Changes to an antibody Fv against a NIPSNAP domain-containing protein

The target was a NIPSNAP domain-containing protein from Actinomycetes: MYYEIRRYRTRPGRREEWVRYMEDVVLPFQTSLGMDVTASFTDEEDEDGYVWIRRFEDEAHGKALYEAVYEHDRWKNEIGPAVHGLLLVEESVVTRVTPTPASPLR

The starting Fv, numbered sequentially along each chain, was: VH: QITLKESGPTLVKPTQTLTLTCTFSGFSMSIDVMGVSWIRQPPGKALEWLALILGSDEKYNNPSLKSRLTVTKDTSKNQVVLTMTNMDPVDTATYYCARKGNGRYLAYWGQGTLVTVSS VL: DIQMTQSPSSLSTSVGDRVTITCRASQGISNYFAWYQQKPGKAPKLLIYEATSLQSGVASRFSGSGSGTDFTFTISSLQPEDVATYFCQQYYSDYRTFGQGTKLEIK

Predicted starting complex, target first:
């Protein structure tokens, strides 16, 4: 089991719009396909910064969910393009982490 | 350690299709937001950004060349491929592949390959 | 399309001198801006990203300043190994563009 900590930057001035789209469209879509979303945050130091966390049971589970989401026609034709309209996707940093033994998140 | 290397023909004739392969190591395109770009530089001239492919398989082409460019990837082979149709002598340039940094800037570059277009 | 205009196009100066190169964007680009060094026959090397941030492994004599439309690159004390062409780049737009370059030589 592992987590992805995903740090995004929105296009300048677009963070509120991004949070709305993320919560109204992206999160429901991904969770409907089985994605386990742990948390989401706005960055207090970067006015365009957004952070969210996904949980995966193992490598096979992660691969299957990535295929289900990013190969889906709705992602290719609607959601992906909208995400690129709101984010500077190449500014994103993805860090894979594993909980420590005493971590409250399991 | 992150490395990228361009490979392909060094000489093509006008009207031919160019195919270049970028082979990389030290990172994976299985991460959806990871990006690899193609850039070219005509001898003695400015750098020109050509195309981008993301780990998600989303693609972006320079609008002035959009119909001529195709970019694809093979994640398991750590490869990105640029195809450029209808080559012309003005397309003679050194072609680079490059990976983004923690942002959209290009932090890691291949050594480049010179492609000459002439009859 | 965002035009990046560098000045000067070439520069010849002495070891130890302070070098200043400027770049102007045709519209505001915030800090989505980088400087690259390119030595003859070599790929570009990233020096500065986000207008002011020094890339890991880059000497501290290199610095950048500016935001919006006007950006400045500085070498505090020119060294012989700094002979190169320097390029600015905006990455604010999805269609990245580069300046035409500044060729730096030692007298």
């Amino acid at each position: 089991m592992y987590y992805e900590i995903r740090r995004y930057r929105t296009r300048p001035g677009r963070r509120e719009e991004w949070v709305r789209y993320m919560e109204d469209v992206v999160l429901p879509f991904q969770t409907s396909l089985g994605m386990d979303v742990t948390a989401s945050f706005t960055d207090e130091e970067d006015e365009d910064g957004y952070v969210w966390i996904r949980r995966f049971e193992d490598e096979a589970h992660g691969k299957a969910l990535y295929e289900a989401v990013y190969e889906h026609d709705r992602w290719k034709n609607e959601i992906g393009p909208a995400v690129h309209g709101l984010l500077l996707v190449e500014e994103s940093v993805v860090t894979r982490v594993t909980p420590t033994p005493a971590s409250p998140l399991r | 350690q992150i490395t990228l290397k361009e490979s392909g023909p060094t000489l093509v004739k006008p009207t031919q299709t160019l195919t270049l392969t970028c082979t990389f190591s030290g990172f994976s395109m299985s991460i959806d937001v990871m990006g690899v770009s193609w850039i070219r530089q005509p001898p003695g001239k400015a750098l020109e950004w050509l195309a981008l492919i993301l780990g998600s398989d989303e693609k972006y082409n320079n609008p002035s060349l959009k119909s001529r460019l195709t970019v694809t990837k093979d994640t398991s082979k750590n490869q990105v491929v640029l195809t450029m149709t209808n080559m012309d002598p003005v397309d003679t340039a050194t072609y680079y592949c490059a990976r983004k940094g923690n942002g959209r800037y290009l932090a890691y570059w291949g050594q480049g390959t010179l492609v000459t277009v002439s009859s | 399309d965002i035009q990046m205009t560098q000045s000067p196009s070439s520069l010849s100066t002495s070891v130890g001198d302070r070098v200043t190169i400027t770049c102007r964007a045709s519209q505001g680009i915030s800090n989505y801006f980088a400087w690259y060094q390119q030595k003859p026959g070599k790929a570009p090397k990233l020096l500065i990203y986000e207008a002011t941030s020094l890339q890991s492994g880059v000497a501290s004599r290199f610095s950048g300043s500016g935001s919006g439309t006007d950006f400045t690159f500085t070498i505090s004390s020119l060294q012989p190994e700094d002979v190169a062409t320097y390029f600015c780049q905006q990455y604010y737009s999805d269609y990245r563009t580069f300046g035409q370059g500044t060729k730096l030589e030692i007298k």

Every structure and every change in binding here came from a prediction, and none was measured.

1. The first step was VH R104N, in CDR-H3. The arginine lay against target L88, E90 and E91, with a salt bridge to E90 and a backbone hydrogen bond to E91, although it also sat near the positive target R11. Applied to the starting design, our incumbent, the change was predicted to harm binding. The variant could not be placed reliably on the target. Asparagine is short and neutral, so it probably served those glutamates less well.

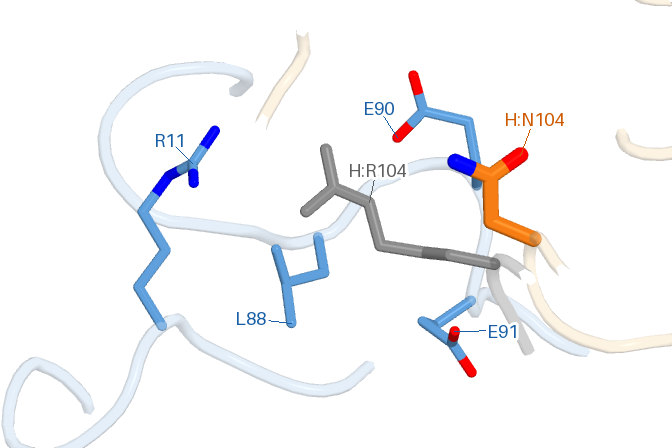
VH R104N beside target R11, L88, E90 and E91, with the old side chain gray, the new one orange and target residues blue. These views use one predicted model apiece and draw its polar contacts as dashes; only those that persist from model to model count as bonds in the text.

2. Next door came VH G103N, at a glycine that only grazed target E90 and E91. This variant was expected to lose affinity, and the incumbent stayed. No dependable structure emerged, but the loop may have needed glycine's small size or its backbone freedom.

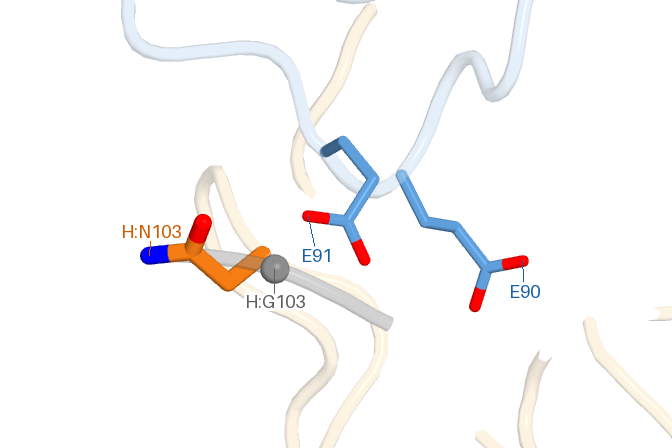
VH G103N laid onto the earlier design's pose, with target E90 and E91.

3. In CDR-H2, VH L52K replaced a leucine that rested against target E90. Set against the incumbent, it ranked about equally for predicted binding and was not kept. The lysine still touched E90 and added a salt bridge to it. Elsewhere, VH L54 reached target E90, but the negative VL D94 also came near it, and VH Y60 stopped packing against target H84. The gains and losses may have cancelled.

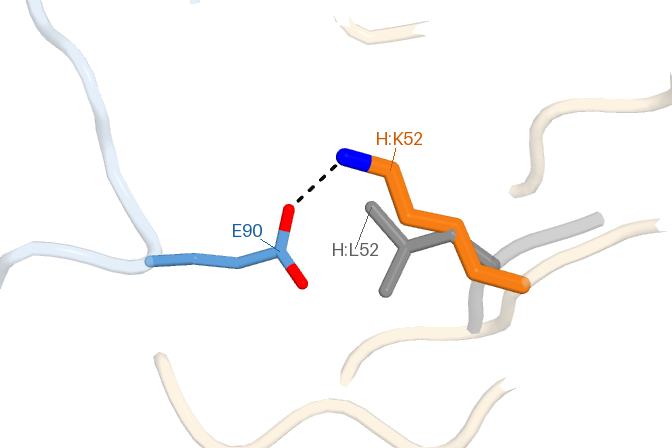
VH L52K with target E90.

4. VL S93G changed a CDR-L3 serine that had no lasting contact with the target. The variant showed reduced binding in the prediction and was dropped. Its position on the target was uncertain, and contacts did not explain the loss. Perhaps glycine loosened the loop.

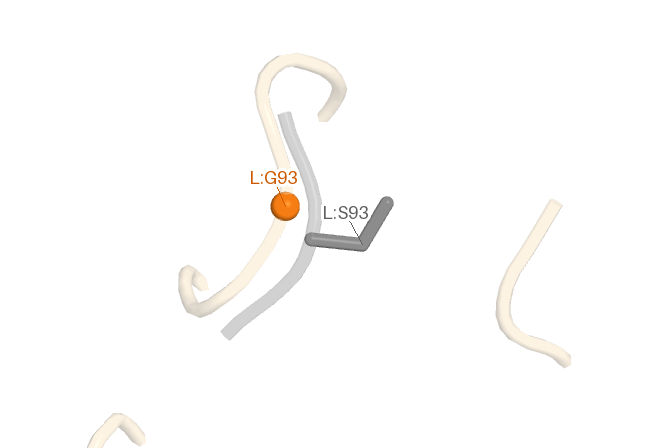
VL S93G, with no target residue close enough to draw.

5. VH S30G made the same exchange in CDR-H1, where the serine just brushed target Y66. Next to the incumbent, it was predicted to bind about equally well, and serine stayed. Glycine brushed Y66 too. VH S56 gained contact with target Y70, while VL Y32 and Y92 lost their packing against target R9 and P12, respectively. The serine side chain seemed to contribute little in this pose.

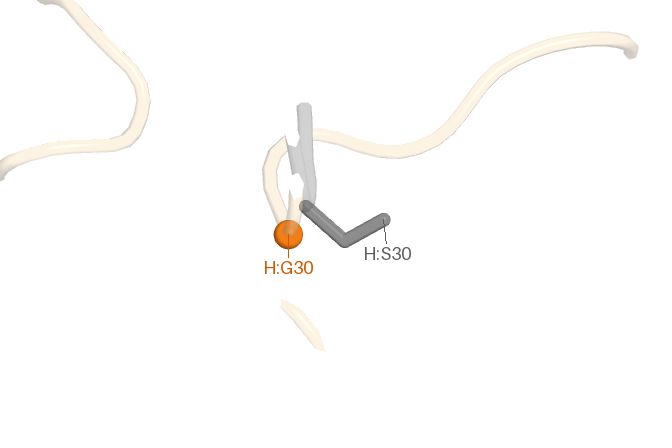
VH S30G, with no target residue near enough to show.

6. VH R104V returned to the arginine that touched target L88 and E91 and paired with E90. This change was predicted to be detrimental to binding, and it was discarded. There was no trustworthy pose to inspect. Valine is hydrophobic and asparagine polar, yet both fared worse, which suggested that the position needed reach, positive charge or both.

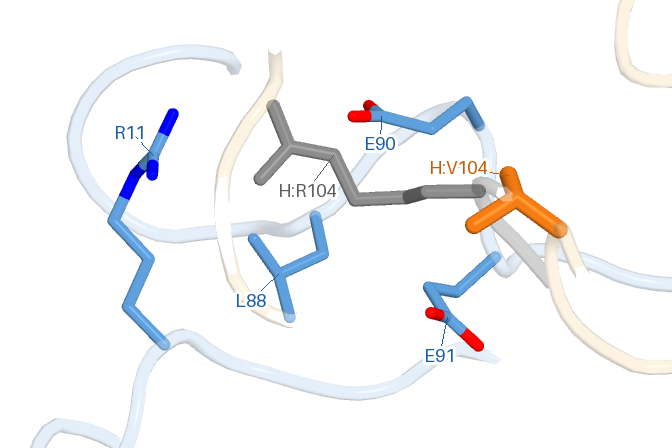
VH R104V with target R11, L88, E90 and E91.

7. VH D32P changed a CDR-H1 aspartate that formed a salt bridge with target R6, nestled against Y66 and Y70, and hydrogen-bonded to Y70. The variant was expected to lose affinity, so the incumbent held. Its new contacts could not be assigned. Proline has no carboxylate to offer those partners and also constrains the backbone, and either could have mattered.

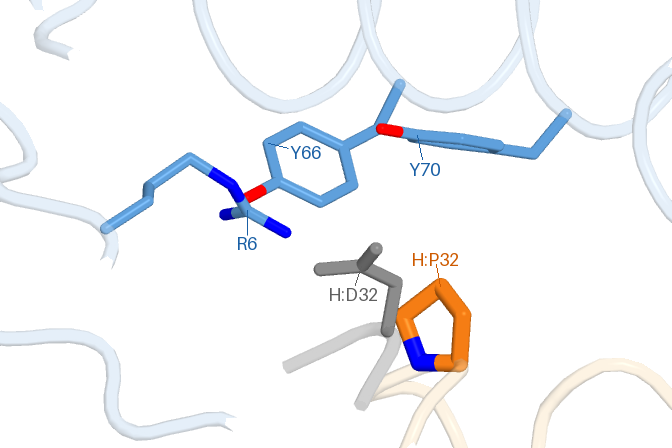
VH D32P with target R6, Y66 and Y70.

8. This step combined VH D32L with VL D94Q. The VH aspartate engaged target R6, Y66 and Y70, and the VL aspartate formed a salt bridge with target R11. Compared with the incumbent, the pair ranked lower for predicted binding and was left behind. No convincing complex emerged. Removing negative partners for the target's arginines was a plausible cause, but the effects of the changes could not be separated.

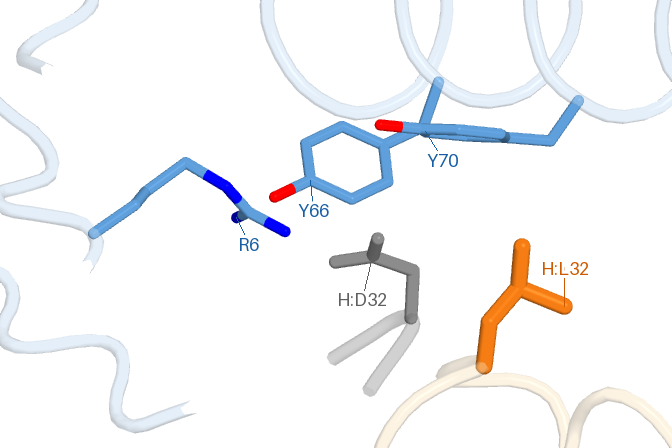
VH D32L with target R6, Y66 and Y70.

9. VL Y91F and VL R96M came together in CDR-L3. The tyrosine lightly touched target E91, and the arginine formed a salt bridge with target E90. The variant showed reduced computed binding and was not taken forward. Its pose was unresolved. Methionine cannot replace that salt bridge, which may explain the result, although the missing tyrosine hydroxyl could also have contributed.

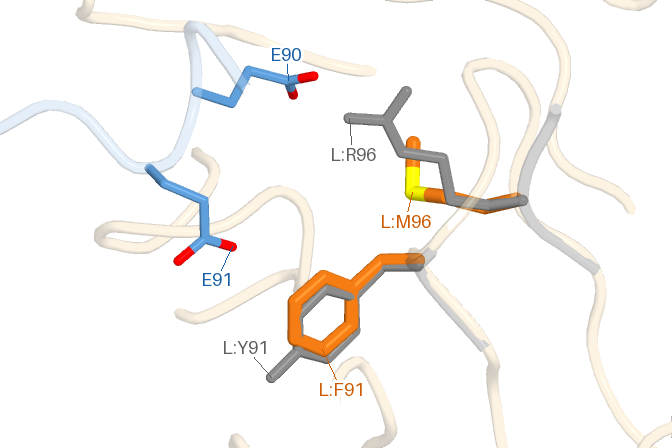
VL R96M and VL Y91F laid onto the earlier design's pose, with target E90 and E91.

10. VH L54I exchanged a CDR-H2 leucine, which leaned on target V89, for its isomer. The variant was predicted to bind better than the incumbent and took its place. Isoleucine kept the V89 contact and also reached target H84 and E90. Branching closer to the backbone probably fitted this surface better while preserving hydrophobic character.

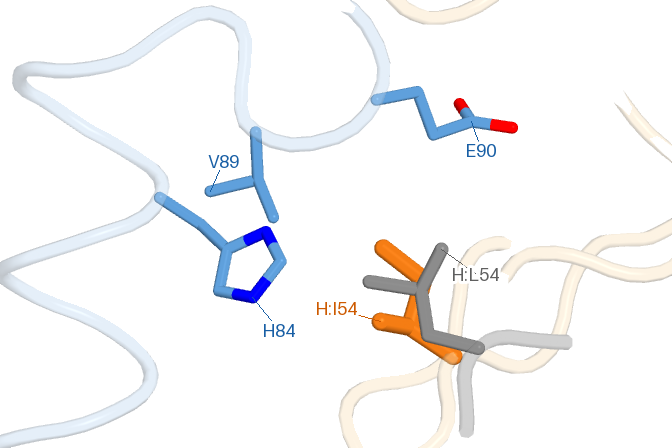
VH L54I with target H84, V89 and E90.

11. On that background, VH G103R revisited the glycine at the edge of target E90 and E91. The change was predicted to be strongly detrimental to binding and was rejected. The variant had no reliable placement. A positive charge near glutamates can look attractive, but this result and that for asparagine suggested that space or loop shape mattered more here.

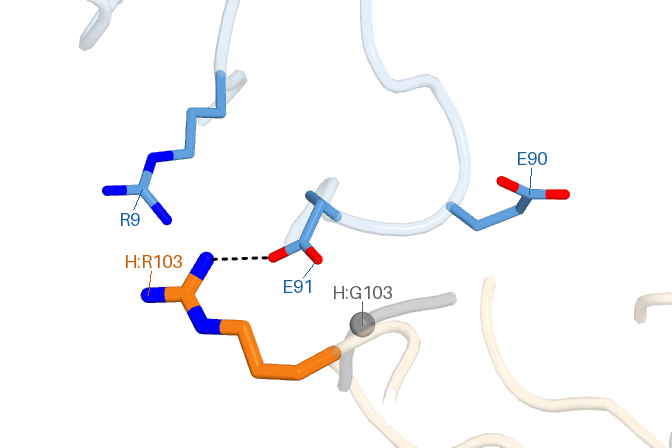
VH G103R with target R9, E90 and E91.

12. VH D57Y replaced a CDR-H2 aspartate that made no consistent contact with the target. The variant was expected to gain affinity and became the incumbent, carrying VH L54I with it. The tyrosine lay against target G80, P81 and H84, and the pose shifted. VH S30 met target V94, VH E58 formed a salt bridge with target R11, and VH D74 came near the similarly charged target E71. VH R104 moved away from target R11 and L88 and lost its backbone hydrogen bond to E91. A neutral residue able to pack against this helical patch probably helped, though the rearrangement may have shared in the gain.

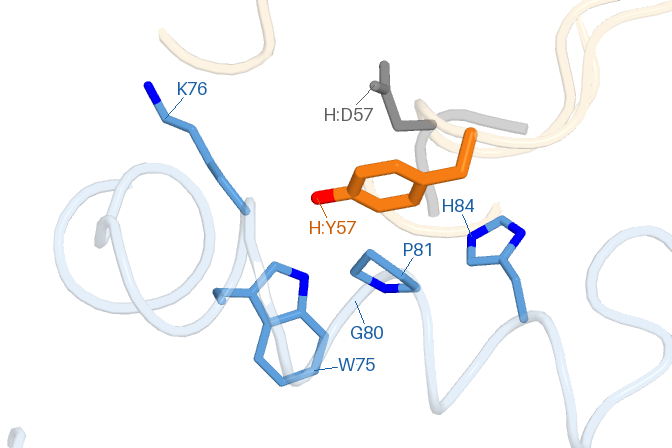
VH D57Y with target W75, K76, G80, P81 and H84, the old binder laid onto the new pose.

13. VH M29R changed a CDR-H1 methionine that now sat among target Y2, F56 and Y66, with a backbone hydrogen bond to Y66. Against the incumbent, it ranked far lower for predicted binding, so methionine stayed. The new contacts were uncertain. That aromatic patch probably accommodated a flexible, nonpolar side chain more easily than a charge that prefers water.

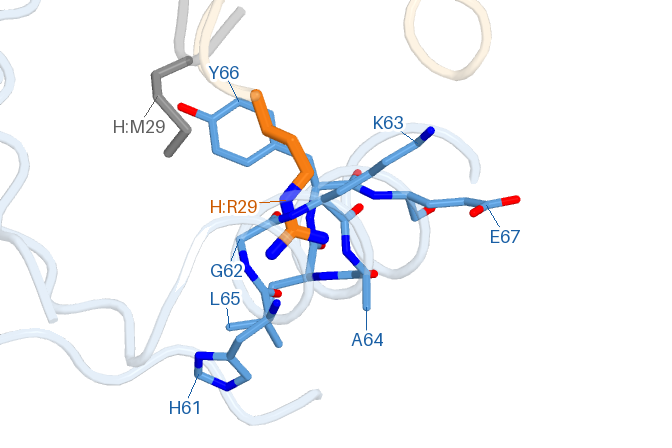
VH M29R laid onto the earlier design's pose, with target residues H61 through E67.

14. This step paired VH R104K with VL D94S. In the incumbent, the arginine touched target E90 and formed a salt bridge with E91, while the aspartate sat near the negative target E90. The variant showed improved predicted binding, and both changes were kept. Lysine retained the salt bridge and packed against both glutamates, serine made no persistent contact, and VH E58 gained a hydrogen bond to target H84. Keeping a long positive side chain while easing repulsion was a plausible explanation, but neither change was tested alone.

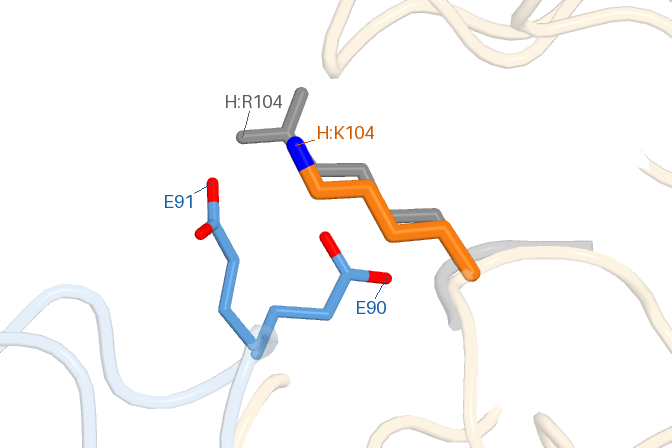
VH R104K with target E90 and E91.

15. VH Y57T changed the tyrosine that covered target K76, G80, P81 and H84. Next to the incumbent, the variant was modelled to bind about equally well, and tyrosine was retained. Threonine packed only against P81, but VH S56 gained hydrogen bonds to target W75 and H84. VH I31 lost contact with target Y66, and VH E58 lost its salt bridge with target R11. The ring therefore seemed dispensable, and the earlier gain may have come from removing the aspartate or reaching target P81.

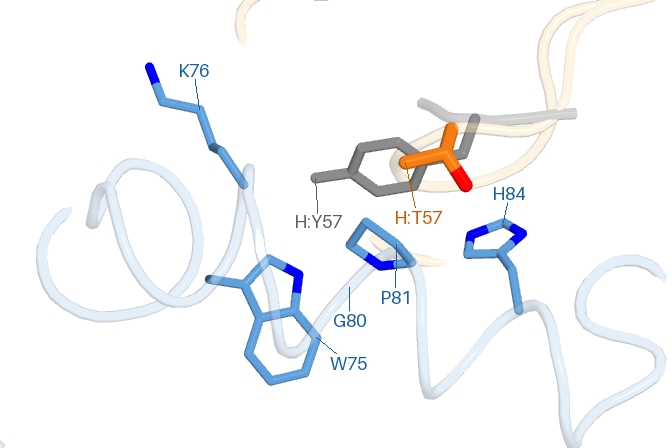
VH Y57T with target W75, K76, G80, P81 and H84.

The best design was the one from step 14, carrying VH L54I, VH D57Y, VH R104K and VL D94S. It ranked far above the start for predicted binding, with moderate confidence in its modelled interface. Its sequence was: VH: QITLKESGPTLVKPTQTLTLTCTFSGFSMSIDVMGVSWIRQPPGKALEWLALIIGSYEKYNNPSLKSRLTVTKDTSKNQVVLTMTNMDPVDTATYYCARKGNGKYLAYWGQGTLVTVSS VL: DIQMTQSPSSLSTSVGDRVTITCRASQGISNYFAWYQQKPGKAPKLLIYEATSLQSGVASRFSGSGSGTDFTFTISSLQPEDVATYFCQQYYSSYRTFGQGTKLEIK

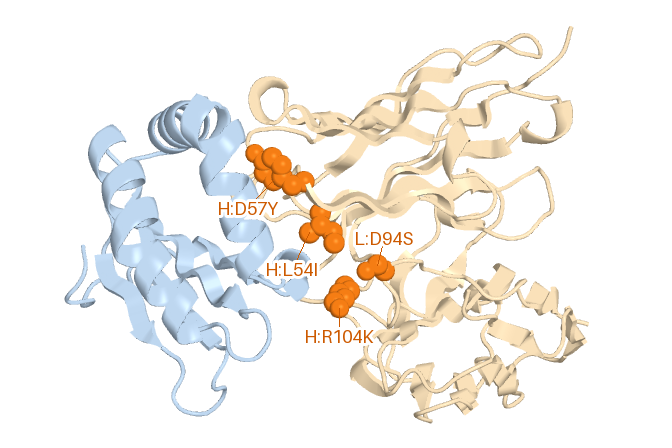
The whole final complex, with the target pale blue, the binder pale orange and the side chains that differ from the start as orange spheres.

So what did this target want from a binder? The predictions favored an interface carried mostly by VH, with positive side chains around target E90 and E91: VH K100, VH K104 and VL R96. Adding another at VH 52 brought no clear gain. Nearby, they favored a neutral serine at VL 94, at least alongside VH K104. In CDR-H1 they favored aspartate at VH 32, facing target R6 and Y70, and methionine over arginine at VH 29. In CDR-H2 they favored isoleucine at VH 54, against target V89 and E90, and an uncharged tyrosine or threonine at VH 57, against target P81. They argued against short neutral residues at VH 104, against glycine at VL 93, and against giving up either the aspartate at VH 32 or the glycine at VH 103. The largest predicted losses came from placing arginine at VH 29 or VH 103.